Fitting a nanobody to an HMA domain-containing protein from Bacteroidia

This site poses a mixed chemical problem: a binder has to cover exposed hydrophobic side chains on a helix, satisfy the polar and charged groups around them, and deal with the backbone of a neighbouring strand. The target was an HMA domain-containing protein from Bacteroidia, and the binder was a 115-residue nanobody. All structures and outcomes here were computed by a prediction model rather than measured, so real binding may differ.

Target sequence: MKKIITLFAVIALSTGIGFAQKQQKKEKKQEVIEFTLNEEICQNCKRKIDNNIAFEKGVTGITYGKDGSTVQIRYRTDRTDPEKLQLAFEKVKLEVVEAKPIEQPAKKK

Starting nanobody: QLQLVESGGGLVQAGGSMRLSCAASRNIIDVAFGWHRQAPGKQRELVAKISGTTPSYADSVKGRFTISRDNTKNTVYLQMNSLKVEDTAVYYCAAFDLNTRRVYWGQGTQVTVSS

The predicted pose of the binder on its target:
């Protein structure tokens, strides 16, 4: 008695909708804008900025420049932009007189 | 790095009270905190913030909500009293670390106020 194993070739004209969609890990792009204010940024001004701007949508960091009149805002570009950030400063009565994008070092790893 | 976990949300009747907690993964001595909320179809808004010992509130919650912190438990609270249907939202804890200069967010907790 011989065993015959019949292999059925299935012609896949399938309209299958059960495809595996790869979950893409998308890095959130961040940029830095440097604002120059119309006056020196004192300690009270720093507290005001830290307390109010840190919690603006899309803000991820706040760093003060060494020249005493600038502040760098790190932000997510999919959540905000420099124009909205400048409006946030105006809302707390801080006048921005210059806005300059800051190039970030290339990220290695 | 600073991880934040919110808790205490759920369903509550209008006029009721609820307390939210935000547990931090490390000490919070040099960390400022905010509570935010996002209602369906609306933009996220700051509700309360605390820097050091000084709180501040949105006008819509003044007199009803109280933010506080317990540095020994690495936890920030939002006490919500006299709740209204309009307070229904996902509530998020946010932190600004004054040393690293970076902002951290929790995943949020749902608060639902029924009439």
């Amino acid at each position: 008695m011989k065993k015959i194993i019949t292999l059925f070739a299935v012609i896949a004209l399938s309209t299958g909708i059960g495809f595996a969609q790869k979950q893409q890990k998308k890095e959130k792009k961040q940029e830095v804008i440097e604002f120059t204010l119309n006056e020196e940024i004192c300690q009270n001004c720093k507290r005001k900025i830290d307390n109010n701007i840190a919690f603006e949508k899309g803000v991820t960091g706040i760093t003060y420049g060494k020249d005493g009149s600038t502040v760098q805002i790190r932000y997510r570009t999919d959540r905000t932009d420099p124009e909205k950030l400048q409006l946030a400063f105006e809302k707390v009565k801080l006048e921005v007189v210059e806005a300059k994008p800051i190039e970030q070092p290339a990220k290695k790893k | 790095q600073l991880q934040l976990v919110e808790s205490g949300g759920g369903l509550v009747q209008a006029g009721g009270s609820m307390r939210l907690s935000c547990a931090a993964s490390r000490n919070i001595i040099d960390v400022a905190f905010g509570w935010h909320r996002q209602a369906p179809g609306k933009q996220r808004e700051l509700v309360a913030k605390i820097s050091g010992t000084t709180p501040s509130y949105a006008d819509s919650v003044k007199g009803r909500f109280t933010i506080s912190r317990d540095n020994t438990k690495n936890t920030v609270y939002l006490q919500m009293n006299s709740l209204k249907v309009e307070d229904t939202a996902v509530y998020y804890c946010a932190a600004f670390d004054l040393n690293t200069r970076r902002v951290y967010w929790g995943q949020g907790t749902q608060v639902t106020v029924s009439s």

Numbering runs sequentially along each chain, with no antibody scheme. At the start, the nanobody's CDR2 hydrogen-bonded to target N51 and N52. Its CDR3 lay across the target helix at D50, A54 and F55 and along the strand from T60 to Y64. Every mutation was made in the nanobody, on the running best at the time.

Taken on its own, A32S appeared to favor binding in the prediction. This CDR1 residue only grazed target N51 and F55, both as alanine and as serine. A small hydroxyl may suit such a partly polar edge, but the contacts did not explain the gain. S32 was carried forward.

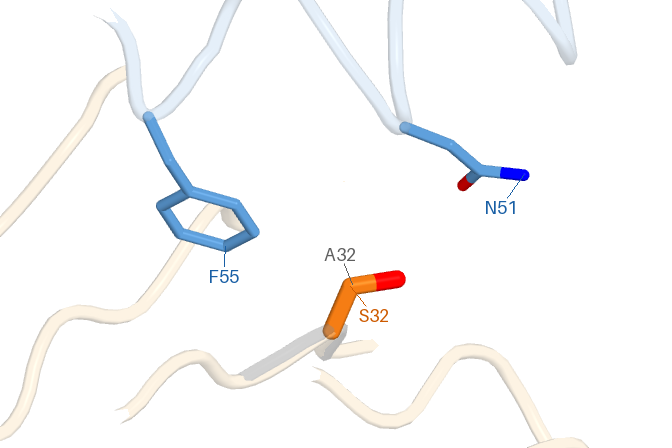
A32S beside target N51 and F55, with the old binder laid onto the new pose, the old side chain gray, the new one orange and target residues blue. These views use one predicted model apiece and draw its polar contacts as dashes; some don't hold up in repeat predictions, and the text doesn't count them.

For the S51T/N99L mutant, predicted affinity fell relative to the running best. In CDR2, S51 had hydrogen-bonded to target N51, whereas threonine simply packed against it. CDR3 position 99 had no stable contact either way. The lost hydrogen bond or an exposed leucine could have been the cost, and the pair was dropped.

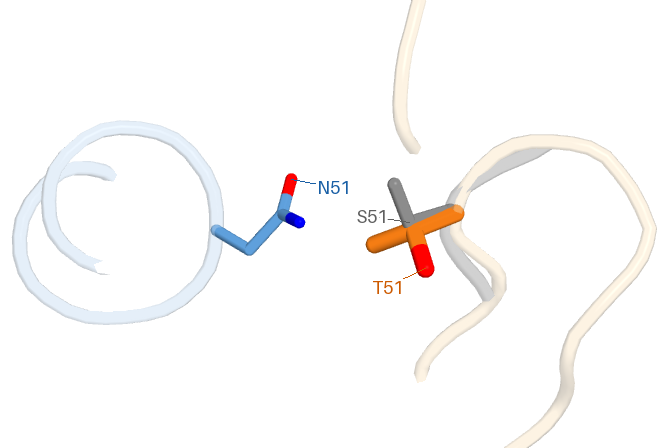
S51T next to target N51.

The F96K/L98E mutant was expected to bind far less avidly than the running best. In CDR3, F96 had rested against target D50, A54, F55 and I62, and L98 against D50. The mutant could not be placed reliably, so its contacts were unknown. Burying lysine on a largely hydrophobic patch and bringing glutamate up to an aspartate were both plausible penalties. Neither mutation was kept.

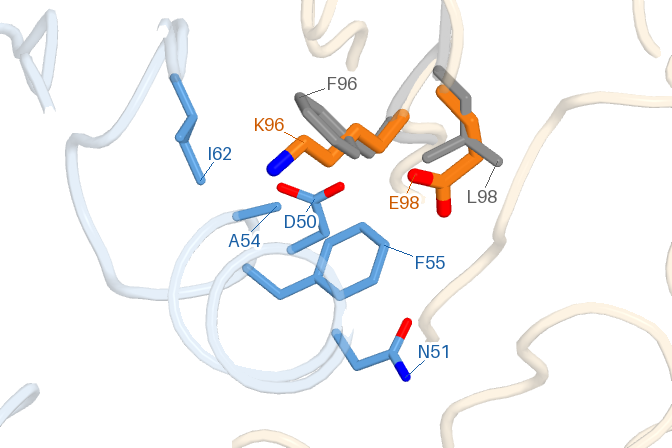
F96K and L98E laid onto the earlier design's pose, with target D50, N51, A54, F55 and I62.

The predicted effect of K49S with L98G on affinity was strongly detrimental. K49 in CDR2 had hydrogen-bonded to target N52 and the backbone of N51, while L98 lay against target D50. No trustworthy complex emerged, and the pair was discarded. Serine probably lacked lysine's reach, and glycine may have loosened CDR3 as well as removing its side chain from D50.

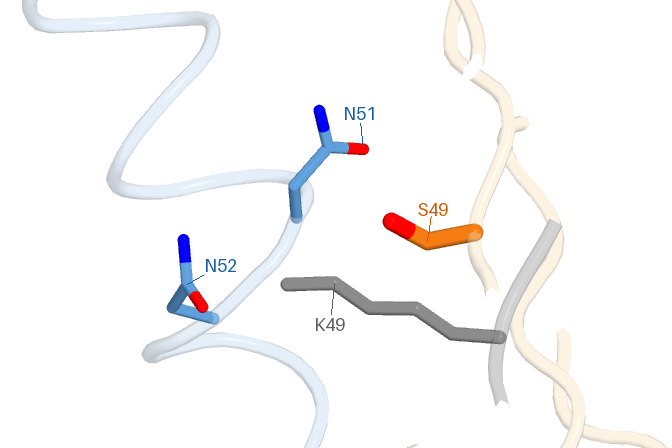
K49S with target N51 and N52.

Introduced into the running best, S32G and R102E produced a large loss in modelled binding and were not retained. G32 still brushed target F55 but no longer N51. In CDR3, R102 had packed against target R74 despite their like charges, and E102 formed a salt bridge with it instead. Meanwhile, binder R101 gained packing on target I62 but lost a hydrogen bond to its backbone. That disturbance, or the flexibility of glycine, may have outweighed an attractive-looking charge pair.

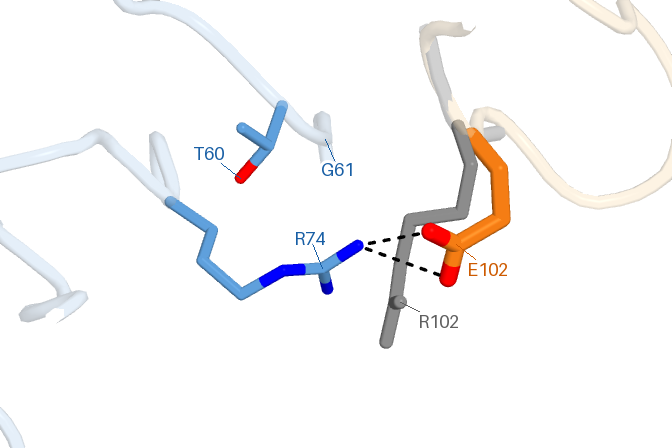
R102E with target T60, G61 and R74.

By itself, R101Y appeared to disfavor binding heavily in the model. This CDR3 arginine had made a salt bridge with target D50, paired backbone to backbone with I62, hydrogen-bonded further to that backbone, and leaned on Y64. The tyrosine mutant had no dependable pose and was rejected. Presumably a neutral ring could not replace a long, charged hydrogen-bond donor.

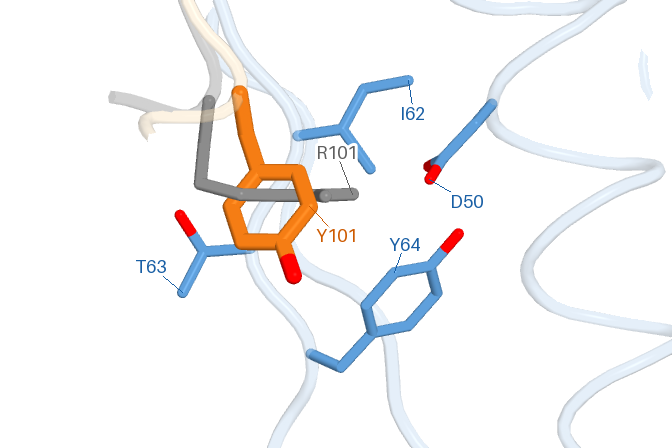
R101Y laid onto the earlier design's pose, with target D50, I62, T63 and Y64.

For the K49L/V103S mutant, computed affinity fell steeply, leaving the running best unchanged. V103 in CDR3 had packed against target A54 and T60 and paired with the T60 backbone. The new interface was too uncertain to read. Serine could in principle keep the backbone pairing but offered less nonpolar surface, and leucine could not reproduce K49's hydrogen bonds to target N51 and N52.

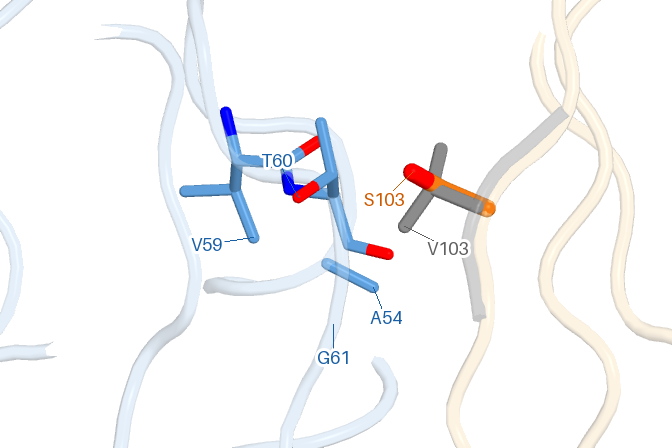
V103S laid onto the earlier design's pose, with target A54, V59, T60 and G61.

The G34Y/F96G mutant was predicted to bind much more weakly than the running best. G34 in CDR1 had lightly touched target F55, on the patch covered by binder F96. The model found no convincing arrangement, and the pair was dropped. Glycine at 96 likely left a hole, while tyrosine at 34 may have crowded the target rather than filling it.

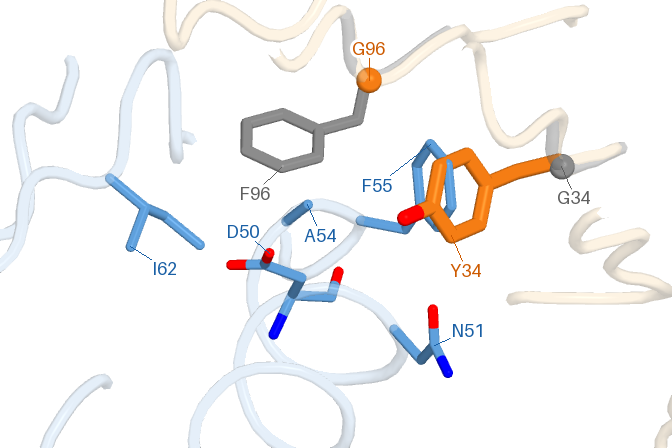
F96G and G34Y laid onto the earlier design's pose, with target D50, N51, A54, F55 and I62.

The expected effect of T53D with R101M on affinity was severely detrimental. T53 in CDR2 had made no lasting contact, and the mutant could not be positioned with confidence. Methionine had much of arginine's length but no charge for target D50 and no side-chain donor for the I62 backbone. That fitted the R101Y result, although T53D may have contributed. Both were discarded.

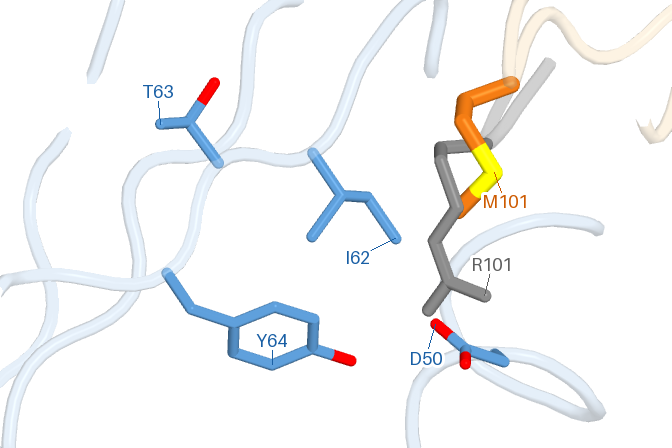
R101M with target D50, I62, T63 and Y64.

Introduced together, R101Q and R102D produced a large predicted loss in binding and were set aside. Any pairing of aspartate with target R74 could not be judged, because the pose was unreliable. Glutamine could donate hydrogen bonds but could not form a salt bridge with target D50, again suggesting a need for charge at binder position 101.

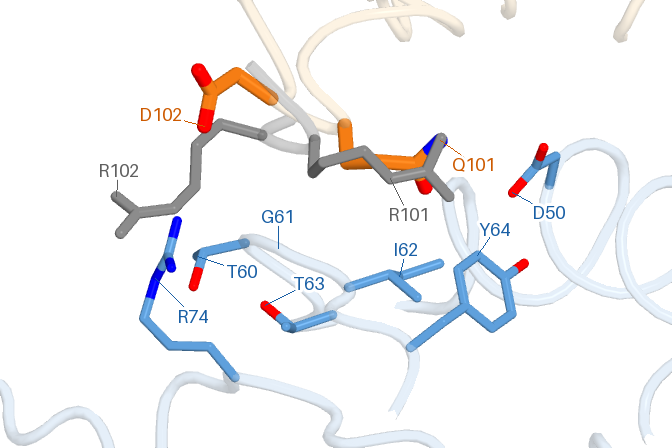
R101Q and R102D with target D50, the T60 to Y64 strand and R74.

Taken alone, F96I appeared to disfavor binding strongly in the prediction, so phenylalanine stayed. Where F96 had spanned target D50, A54, F55 and I62, isoleucine gave no credible binding geometry. Hydrophobicity alone therefore seemed insufficient, and the patch probably needed the reach and flat face of the ring.

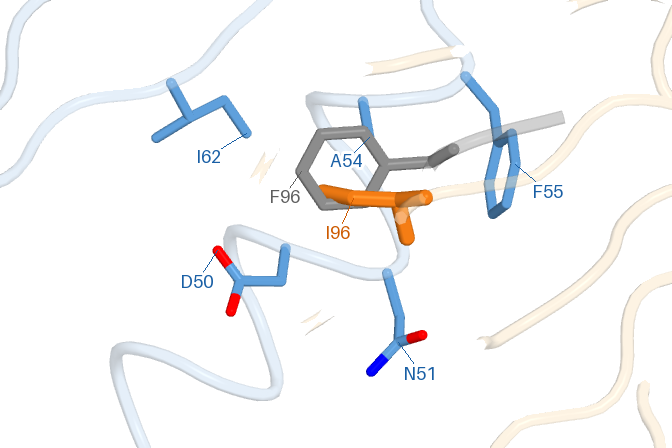
F96I with target D50, N51, A54, F55 and I62.

For the T54V/A94M mutant, predicted affinity rose, and both mutations joined the running best. Binder position 54, in CDR2, had no steady contact before or after. At the base of CDR3, methionine packed against target F55 as alanine had, while binder H36 and F96 stopped doing so. The longer, flexible side chain may have taken over the job of covering that ring, though its contribution could not be separated from that of T54V.

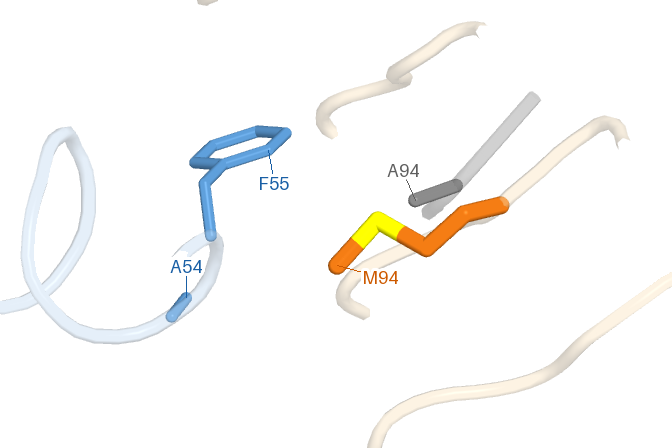
A94M with target A54 and F55.

The S32N/F96T mutant was expected to bind far less avidly than the new running best and was not kept. S32 had skimmed target N51 and F55, and F96 had still covered target D50, A54 and I62. No reliable pose was found. A small polar threonine was probably a poor substitute for the ring, and the larger asparagine may have added to the damage.

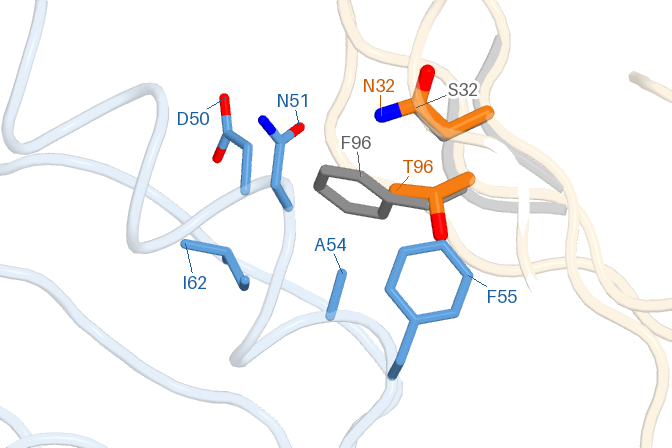
F96T and S32N laid onto the earlier design's pose, with target D50, N51, A54, F55 and I62.

The computed effect of S51T with L98H on affinity was beneficial, and both were carried forward. T51 gave up serine's hydrogen bond to target N51 but packed against N51 and F55. H98 kept leucine's packing on target D50 and added a hydrogen bond, a sensible match for a carboxylate. S51T had earlier been part of a losing pair, so the difference could have come from its partner mutation or from its contact with F55 in this newer background.

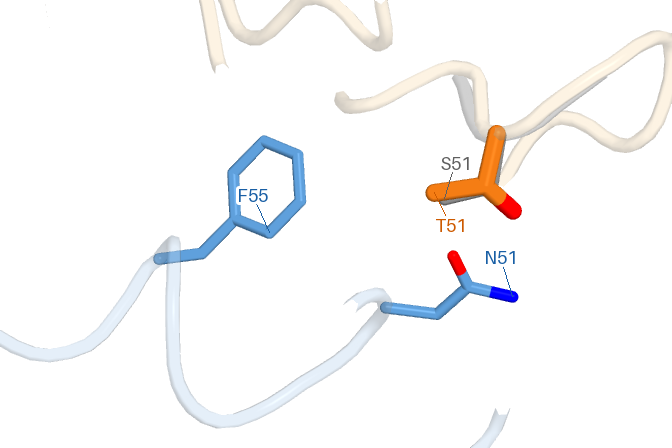
S51T with target N51 and F55.

Introduced into the running best, T51V and M94A produced a large loss in predicted binding and were rejected. Valine, shaped like threonine but without the hydroxyl, kept contact with target N51 and lost F55. A94 still touched target F55, and binder F96 returned to it. Poorer coverage of that ring was a plausible cause, but neither mutation was isolated.

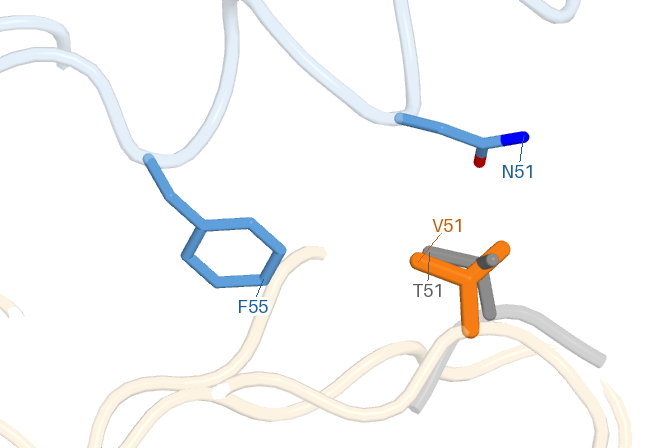
T51V with target N51 and F55.

Taken as a pair, F33Y and R102L appeared to disfavor modelled binding greatly, and neither was adopted. CDR1 position 33 stayed in glancing contact with target F55. L102 left target R74 and only brushed T60 and G61. Binder H98 lost its hold on target D50, and R101 again traded a hydrogen bond to the target I62 backbone for packing. The same shift had accompanied R102E, which suggested that R102 helped hold CDR3 in position.

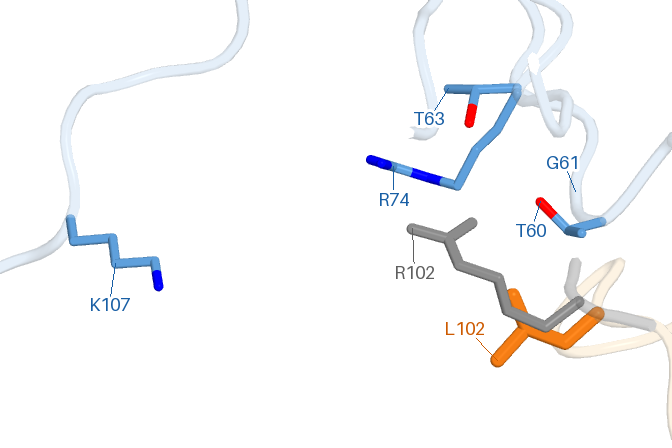
R102L with target T60, G61, T63, R74 and K107.

The best design overall carried A32S, S51T, T54V, A94M and L98H. It was predicted to bind far better than the start, with a confidently modelled interface.

Final nanobody: QLQLVESGGGLVQAGGSMRLSCAASRNIIDVSFGWHRQAPGKQRELVAKITGTVPSYADSVKGRFTISRDNTKNTVYLQMNSLKVEDTAVYYCMAFDHNTRRVYWGQGTQVTVSS

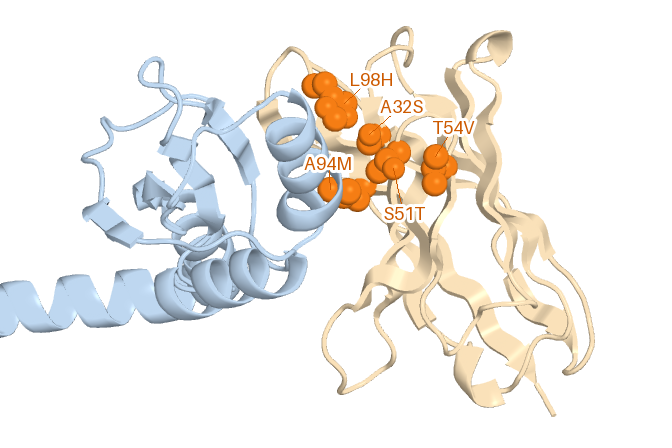
The whole final complex, with the target pale blue, the binder pale orange and side chains that differ from the start as orange spheres.

The predictions favored an interface carried by CDR3: phenylalanine at 96 over target D50, A54 and I62, and arginine at 101 linking target D50 to the I62 backbone. Single mutants supported both, along with a preference for serine over alanine at binder position 32. With less certainty, since the mutations came in pairs, they favored valine at 103 along target T60, a hydrogen-bonding histidine at 98 facing target D50, and a long lysine at 49 reaching target N51 and N52. In the best design, target F55 was surrounded by binder S32, L46, K49, T51 and M94, and framework Q43 hydrogen-bonded to target K57.

The predictions argued against giving up the ring at 96 or the positive charge at 101, and against introducing glycine at contact positions. They also favored leaving arginine at 102 despite the nearby target R74, since every mutant that removed this apparent charge clash was predicted to bind far worse.